Client: My starting design is a nanobody against the cell division protein ZapA from Spirochaetales. How does it sit?

The target, possibly one domain of the protein: MGKLKIEMLGTSFTIQANEDNEYLEKLLGYYKRITDDVNKIDSIKNPLQTAILSGIMICDELYKEKQAKVAMENGEYVPVENDMDTLEIERRTQNMIDKIDKVL

The starting binder: QVQLVETGGGLVQAGGSLRLSCVASGGNAIITFMGWFRQAPGKERDFVAGILWYLGSTYYQDSVKGRFTISRDNAKNTVYLQMNSLKPEDTAVYYCKAEVFIVGGGLEEVDVWGRGTLVTVSS

In silico complex, binder last:
């Protein structure tokens, strides 16, 4: 049973899980590396904005890891060369789904 | 705004080793991925290795797996490619790529490419 006190972004609280302390510290370390970089951006001064954007960065990496695993299992890698915006993100997601369907 | 500079290319004999470095510079941007691509004469640019910037997951083209190692130093905004057991077919211009979020008047994700560094492996 692991416990971790979190002190960041102007708040403090404790989490507890059926994981050991080392694992919980790794999760916090991963998140802190992202929030530290987001905090350095001059236009972002609100801790809530920092937390939300950090969460989006995590989601981006999670999605990329999922898609890379599917591509490798199918013996295929597809390079990504496009500029990204909201509409492009949606289009690329659909394109990857379509490619997966074609190889299944 | 974000610029990538590769170093470490050169001429090496087969079986030898080289280490490529790519340094990212520029403000108001968050790197989420860095990787290496290569282009041999007359061929398309191919993926070599990549790393998710914060998560640290690594990905390799099958032909380099076990010979090449990608790593990063987040504090220096630098990605490295250690290339061991080099073969003549590894001869190519190696390009660094970064996927970055630009934060300014809005949020935009863009791809940034370096100028490339030539690696020549002689038999």

Consultant: Every structure and binding verdict here comes from prediction, not measurement. Numbering runs sequentially along each chain, not by an antibody scheme.

The nanobody lies against a mostly helical surface. Its I30 in CDR1 and F101, V103 and L107 in CDR3 cover a hydrophobic patch formed by target V38, I41, I44, L53 and M57. CDR2 makes backbone hydrogen bonds to target E61, while binder T32, E99 and E109 gather around target K64.

Client: Take Y to S at position 59, where the CDR2 tyrosine rests on target A68 and M72. How would you describe the predicted impact on binding?

Consultant: Negligible, most likely, so the baseline stays. The pose shifts, serine only grazes target V78, and binder F47 leaves target Y77. The tyrosine's packing seems dispensable.

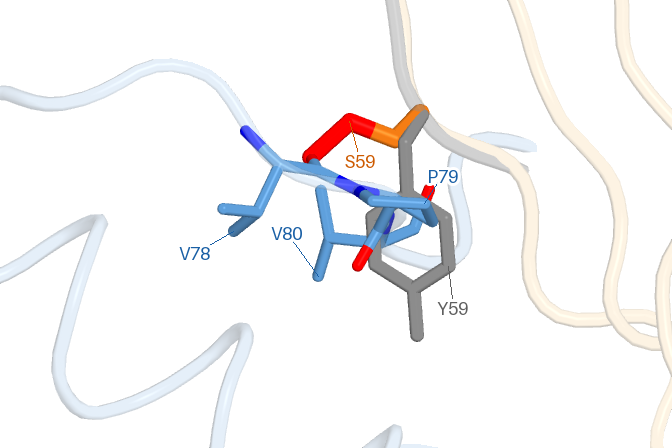
Y to S at position 59 near target V78, P79 and V80, with the old side chain gray, the new one orange and target residues blue. The close-ups each come from a single predicted structure, whose polar contacts are dashed; the text counts only contacts that most of the models share.

Client: In CDR2, L52 lies against target E61, K64 and E65. Binder Y54 touches target Y30, R33, I34, D37 and E61, hydrogen bonding to D37 and, through backbone, R33 and E61. With L to F at position 52 and Y to L at position 54, would predicted binding remain the same?

Consultant: No, it is expected to fall sharply. No reliable pose emerges. Losing the well-connected tyrosine is a plausible cause, but either edit could be responsible.

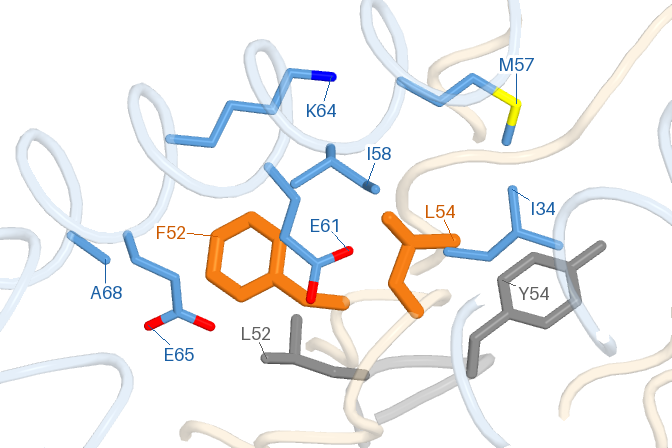
L to F at position 52 and Y to L at position 54, near target I34, E61, K64 and E65.

Client: How does D to E at position 111 look? This CDR3 aspartate only brushes target E81.

Consultant: Unremarkable, with predicted binding about unchanged. Glutamate finds no lasting partner, though binder F37 gains contact with target V80. The position appears peripheral.

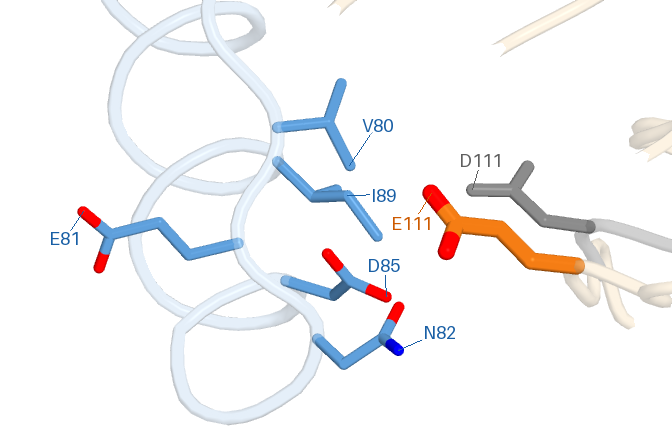
D to E at position 111, near target V80, E81 and N82.

Client: Binder L52 touches target E61, K64 and E65, and binder S57 hydrogen bonds to that E65. Is a mutant with L to N at position 52 and S to H at position 57 expected to bind worse?

Consultant: Yes, far worse in the prediction, with no dependable pose. A polar amide may suit the leucine's site poorly, or histidine may disrupt the hydrogen bond; this pair cannot separate the two.

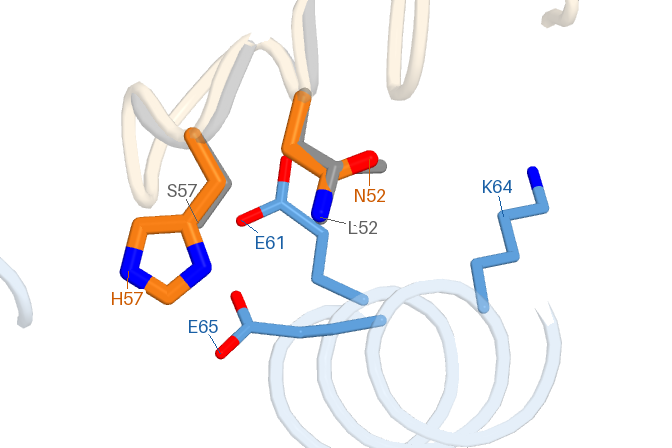
L to N at position 52 and S to H at position 57, near target E61, K64 and E65.

Client: What is the impact of L to V at position 52, shortening that leucine against target E61, K64 and E65?

Consultant: Negligible for predicted binding, most likely. Valine keeps only target E61. In a shifted pose, binder F33 meets target K64, and binder Y60 pairs backbones with target V78 and touches V80, perhaps compensating. The starting design remains the baseline.

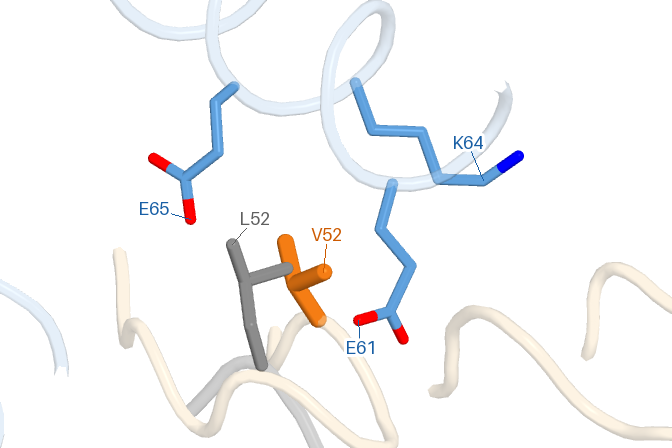
L to V at position 52, near target E61, K64 and E65.

Client: Binder F33 grazes target K64, while binder L55 contacts target Y30, E61 and E65. If F to R at position 33 and L to W at position 55 were the only differences, would predicted binding remain the same?

Consultant: No, it is expected to increase, and both edits enter the baseline. Arginine lies against target K64 despite their like charges. Tryptophan rests on target Y30 and keeps the backbone hydrogen bond to E61. Target R33 loses a backbone hydrogen bond with binder Y54, but also its unfavorable closeness to binder R72. Aromatic packing may help, though neither edit can be credited alone.

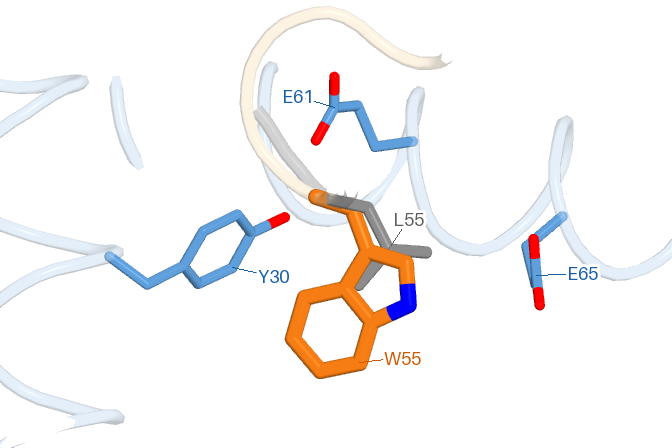
L to W at position 55, near target Y30, E61 and E65.

Client: How does V to L at position 103 look? The CDR3 valine sits on target I41 and I44.

Consultant: Unremarkable, with computed binding about level, so it is not kept. Leucine also reaches target L53, and binder Y54 regains its backbone bond with target R33. Valine apparently covers enough already.

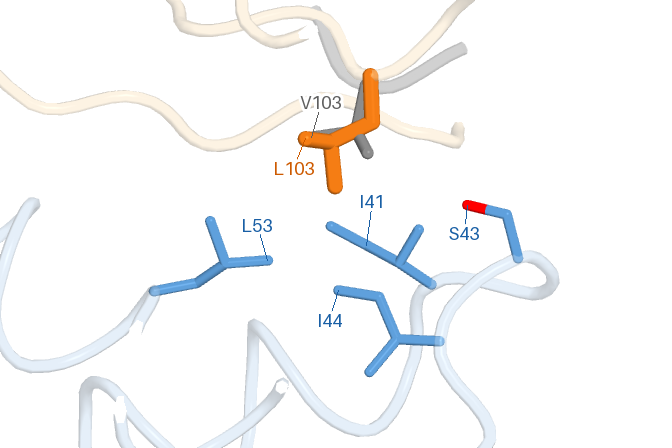
V to L at position 103, near target I41, I44 and L53.

Client: Binder T32 hydrogen bonds to target D60 and K64, and binder L52 now touches target K64 and E65. Would T to I at position 32 with L to M at position 52 be predicted to bind worse?

Consultant: Yes, worse. Isoleucine cannot make those hydrogen bonds, and methionine keeps only target K64. Binder R33 gains a salt bridge to target D60, but binder E99 and E109 lose theirs to K64, and binder W53 loses its backbone bond to target E61. The disrupted polar network probably matters, whichever edit causes it.

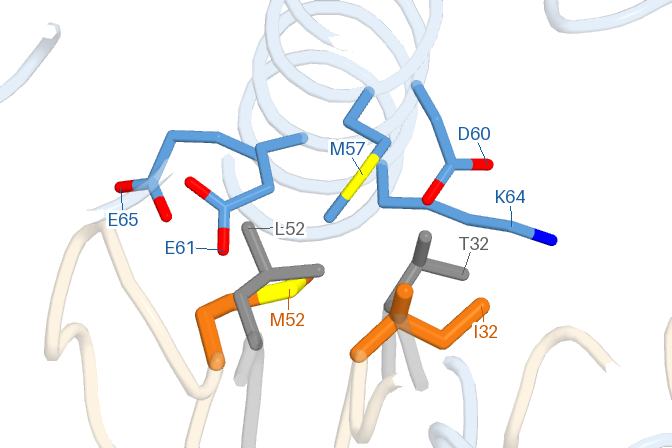
T to I at position 32 and L to M at position 52, near target D60, E61, K64 and E65.

Client: What is the impact of L to G at position 52, removing the side chain that meets target K64 and E65?

Consultant: Strongly negative for predicted binding. No credible pose remains. Glycine offers no side-chain packing and may also loosen CDR2.

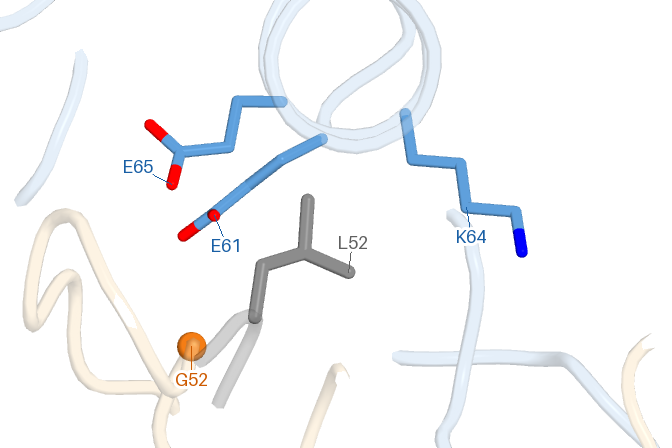
L to G at position 52, near target E61, K64 and E65.

Client: Binder T32 bonds to target D60 and K64, and binder L107 leans on target L53. With T to P at position 32 and L to F at position 107, would predicted binding hold steady?

Consultant: No, it is expected to decrease. The pose shifts, with proline against target M57 and phenylalanine still on L53. Binder R33 pairs with target D60, but both salt bridges to target K64 disappear. Losing the threonine hydroxyl is again a suspect, though not isolated.

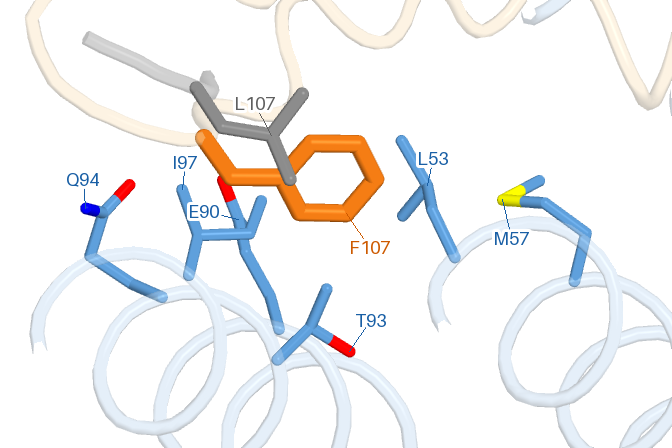
L to F at position 107, near target L53 and M57.

Client: How does L to N at position 52 look alone, at the contact with target K64 and E65?

Consultant: Very poor; predicted binding deteriorates greatly, without a trustworthy pose. Asparagine is close to leucine in size, so the site probably needs a nonpolar surface against the carbon stems of those charged residues.

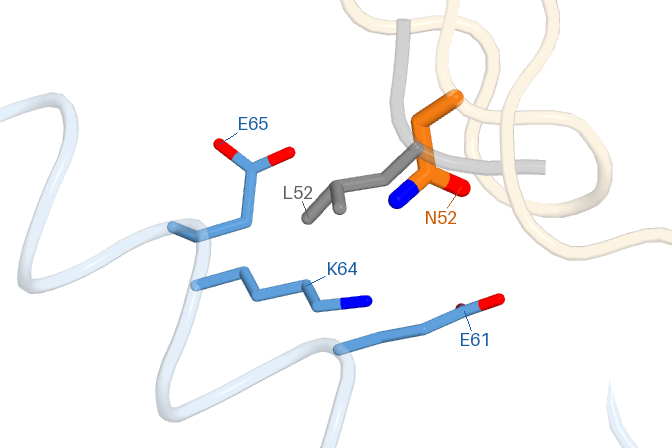
L to N at position 52, near target E61, K64 and E65.

Client: In CDR2, T58 skims target V78, P79 and V80. Is the mutant with T to D at position 58 expected to bind worse?

Consultant: No, about equally in the prediction, and the baseline stays. The pose shifts and aspartate holds no steady contact, suggesting those light touches contribute little.

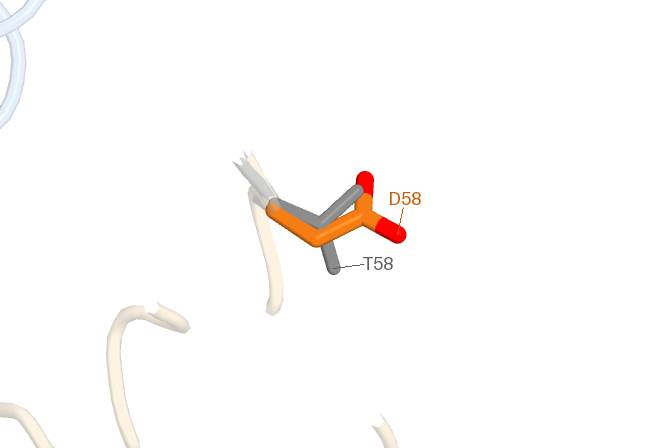
T to D at position 58, with no target residue close enough to draw.

Client: In CDR3, E99 forms a salt bridge with target K64. How would you describe the impact of E to D at position 99?

Consultant: Negative for predicted binding, most likely. The bridge survives, but the pose shifts. Aspartate is one carbon shorter, so reaching the lysine may compromise the fit elsewhere.

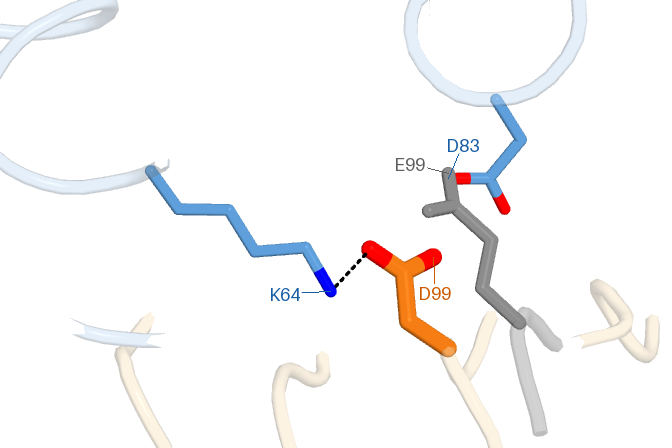
E to D at position 99, near target K64 and D83.

Client: If E to F at position 99, at that same bridge to target K64, were the only difference, would predicted binding remain the same?

Consultant: No, it is expected to drop steeply. Phenylalanine merely brushes target E81 in a shifted pose. The bridge is gone, binder T32 loses both hydrogen bonds, and binder L52 leaves target E65. The glutamate seems to hold neighboring contacts in register.

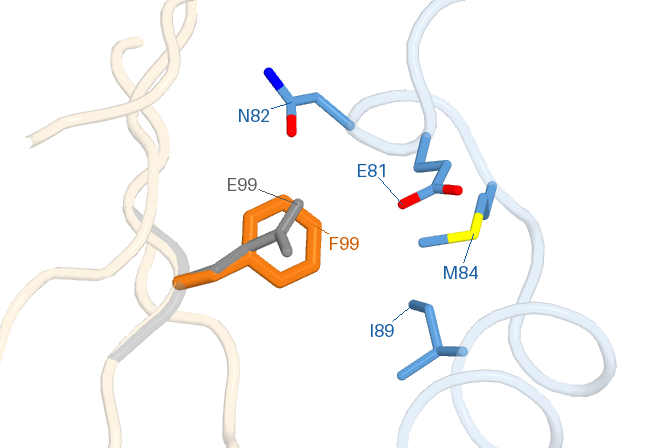
E to F at position 99, near target E81, N82 and M84.

Client: How does N to D at position 28 look with E to A at position 99? The CDR1 asparagine grazes target I41 and D42, and the glutamate bridges to target K64.

Consultant: Poor; modelled binding deteriorates. The pose shifts and aspartate settles on target I41, but alanine has no stable partner. Binder T32 again loses its hydrogen bonds, and binder L52 leaves target K64. This fits a need for glutamate at 99, although the aspartate's share is unknown.

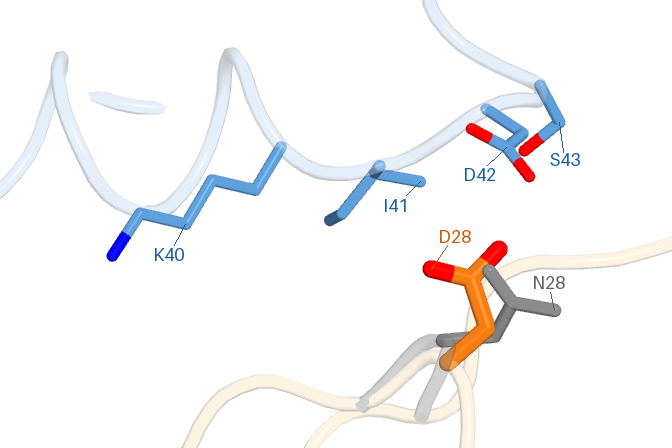
N to D at position 28, near target K40, I41 and D42.

Client: In the baseline, binder I30 touches target V38, I41 and M57. Is the mutant with I to L at position 30 expected to bind worse?

Consultant: No, better by prediction, and it becomes the baseline. Leucine keeps those contacts and adds target D37 and L53. Binder N28 gains a hydrogen bond to the backbone of target D42, and binder Y54 reaches target M57. Branching farther from the backbone probably fits this hydrophobic patch more closely.

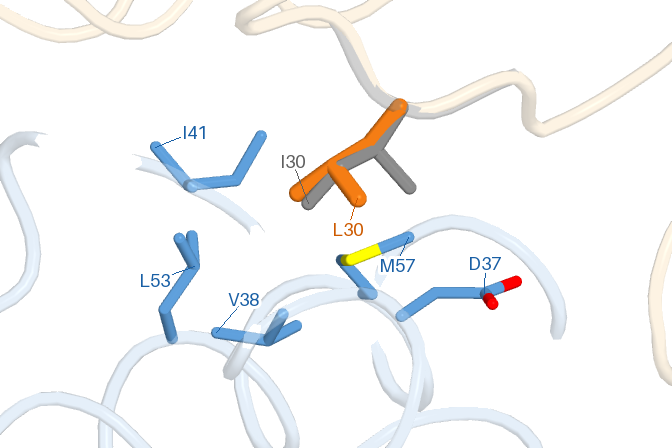
I to L at position 30, near target D37, V38, I41, L53 and M57.

Client: What is the impact of L to F at position 52 alone, where leucine meets target K64 and E65?

Consultant: Negative for computed binding, most likely. The ring adds target E61 and A68, but the pose shifts and binder T32 loses its bond to target D60. The extra bulk may displace a more valuable interaction.

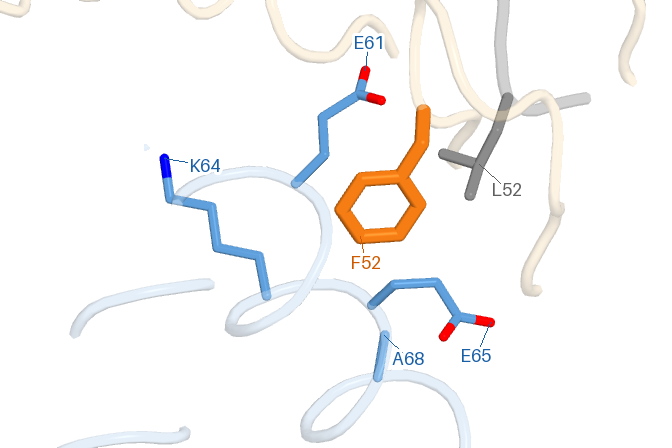
L to F at position 52, near target E61, K64, E65 and A68.

Client: Binder K97 has no consistent target contact, and binder L107 touches target L53. With K to L at position 97 and L to W at position 107, would predicted binding stay the same?

Consultant: No, it is expected to decrease. Position 97 still has no partner and tryptophan stays on target L53, while the pose shifts and binder T32 loses target D60. The large ring may crowd the site, or replacing lysine may reshape CDR3.

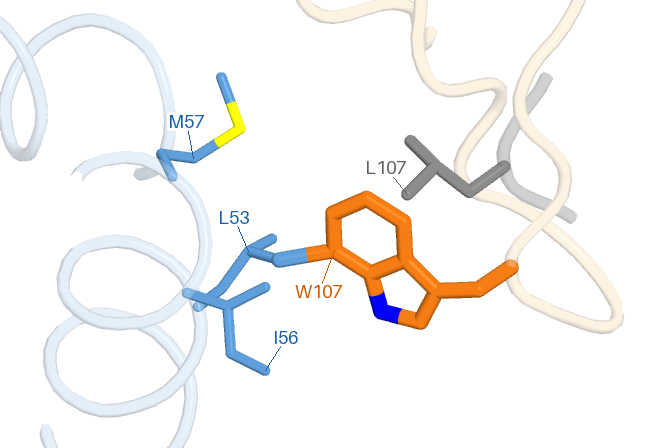
L to W at position 107, near target L53, I56 and M57.

Client: How does T to S at position 32 look, given the threonine's hydrogen bonds to target D60 and K64?

Consultant: Promising: predicted binding improves, and the edit joins the baseline. Serine keeps both bonds. Binder D62 gains contact with target V78 and binder V103 with target L53, while binder Y54 leaves target M57. Dropping the methyl while keeping the hydroxyl may let the interface settle.

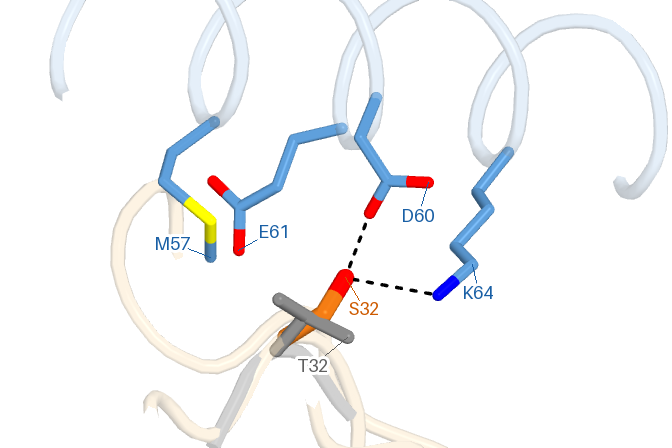
T to S at position 32, near target M57, D60, E61 and K64.

Client: Which design is best overall?

Consultant: The one carrying I to L at position 30, T to S at position 32, F to R at position 33 and L to W at position 55. It is predicted to bind far better than the start, with moderate confidence in the modelled interface.

Its sequence: QVQLVETGGGLVQAGGSLRLSCVASGGNALISRMGWFRQAPGKERDFVAGILWYWGSTYYQDSVKGRFTISRDNAKNTVYLQMNSLKPEDTAVYYCKAEVFIVGGGLEEVDVWGRGTLVTVSS

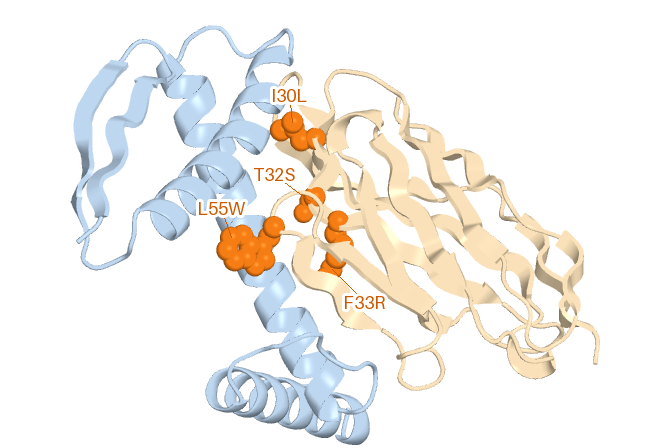
The whole final complex, with the target pale blue, the binder pale orange and side chains that differ from the start as orange spheres.

Client: What does this target want from a binder?

Consultant: The predictions favor a precisely placed polar network beside a hydrophobic patch. Around target D60 and K64, they favor a small hydroxyl side chain at binder position 32 and glutamate at 99, where even aspartate falls short. On the patch around target V38, I41, L53 and M57, they prefer leucine at binder position 30 and accept valine or leucine at 103.

In CDR2, they favor a medium aliphatic residue at 52, leucine or valine, over glycine, asparagine or phenylalanine. The best design also sets binder Y54 and W55 against target Y30, with backbone bonds to target E61, though Y54 is never edited alone and W55 shares its credit with binder R33.

Large aromatics at binder position 107 and loss of the hydroxyl at 32 deserve caution, on the evidence of paired edits only, while the edits at 58, 59 and 111 make little difference. Above all, the predictions disfavor extra contact that comes at the expense of the network around target D60 and K64.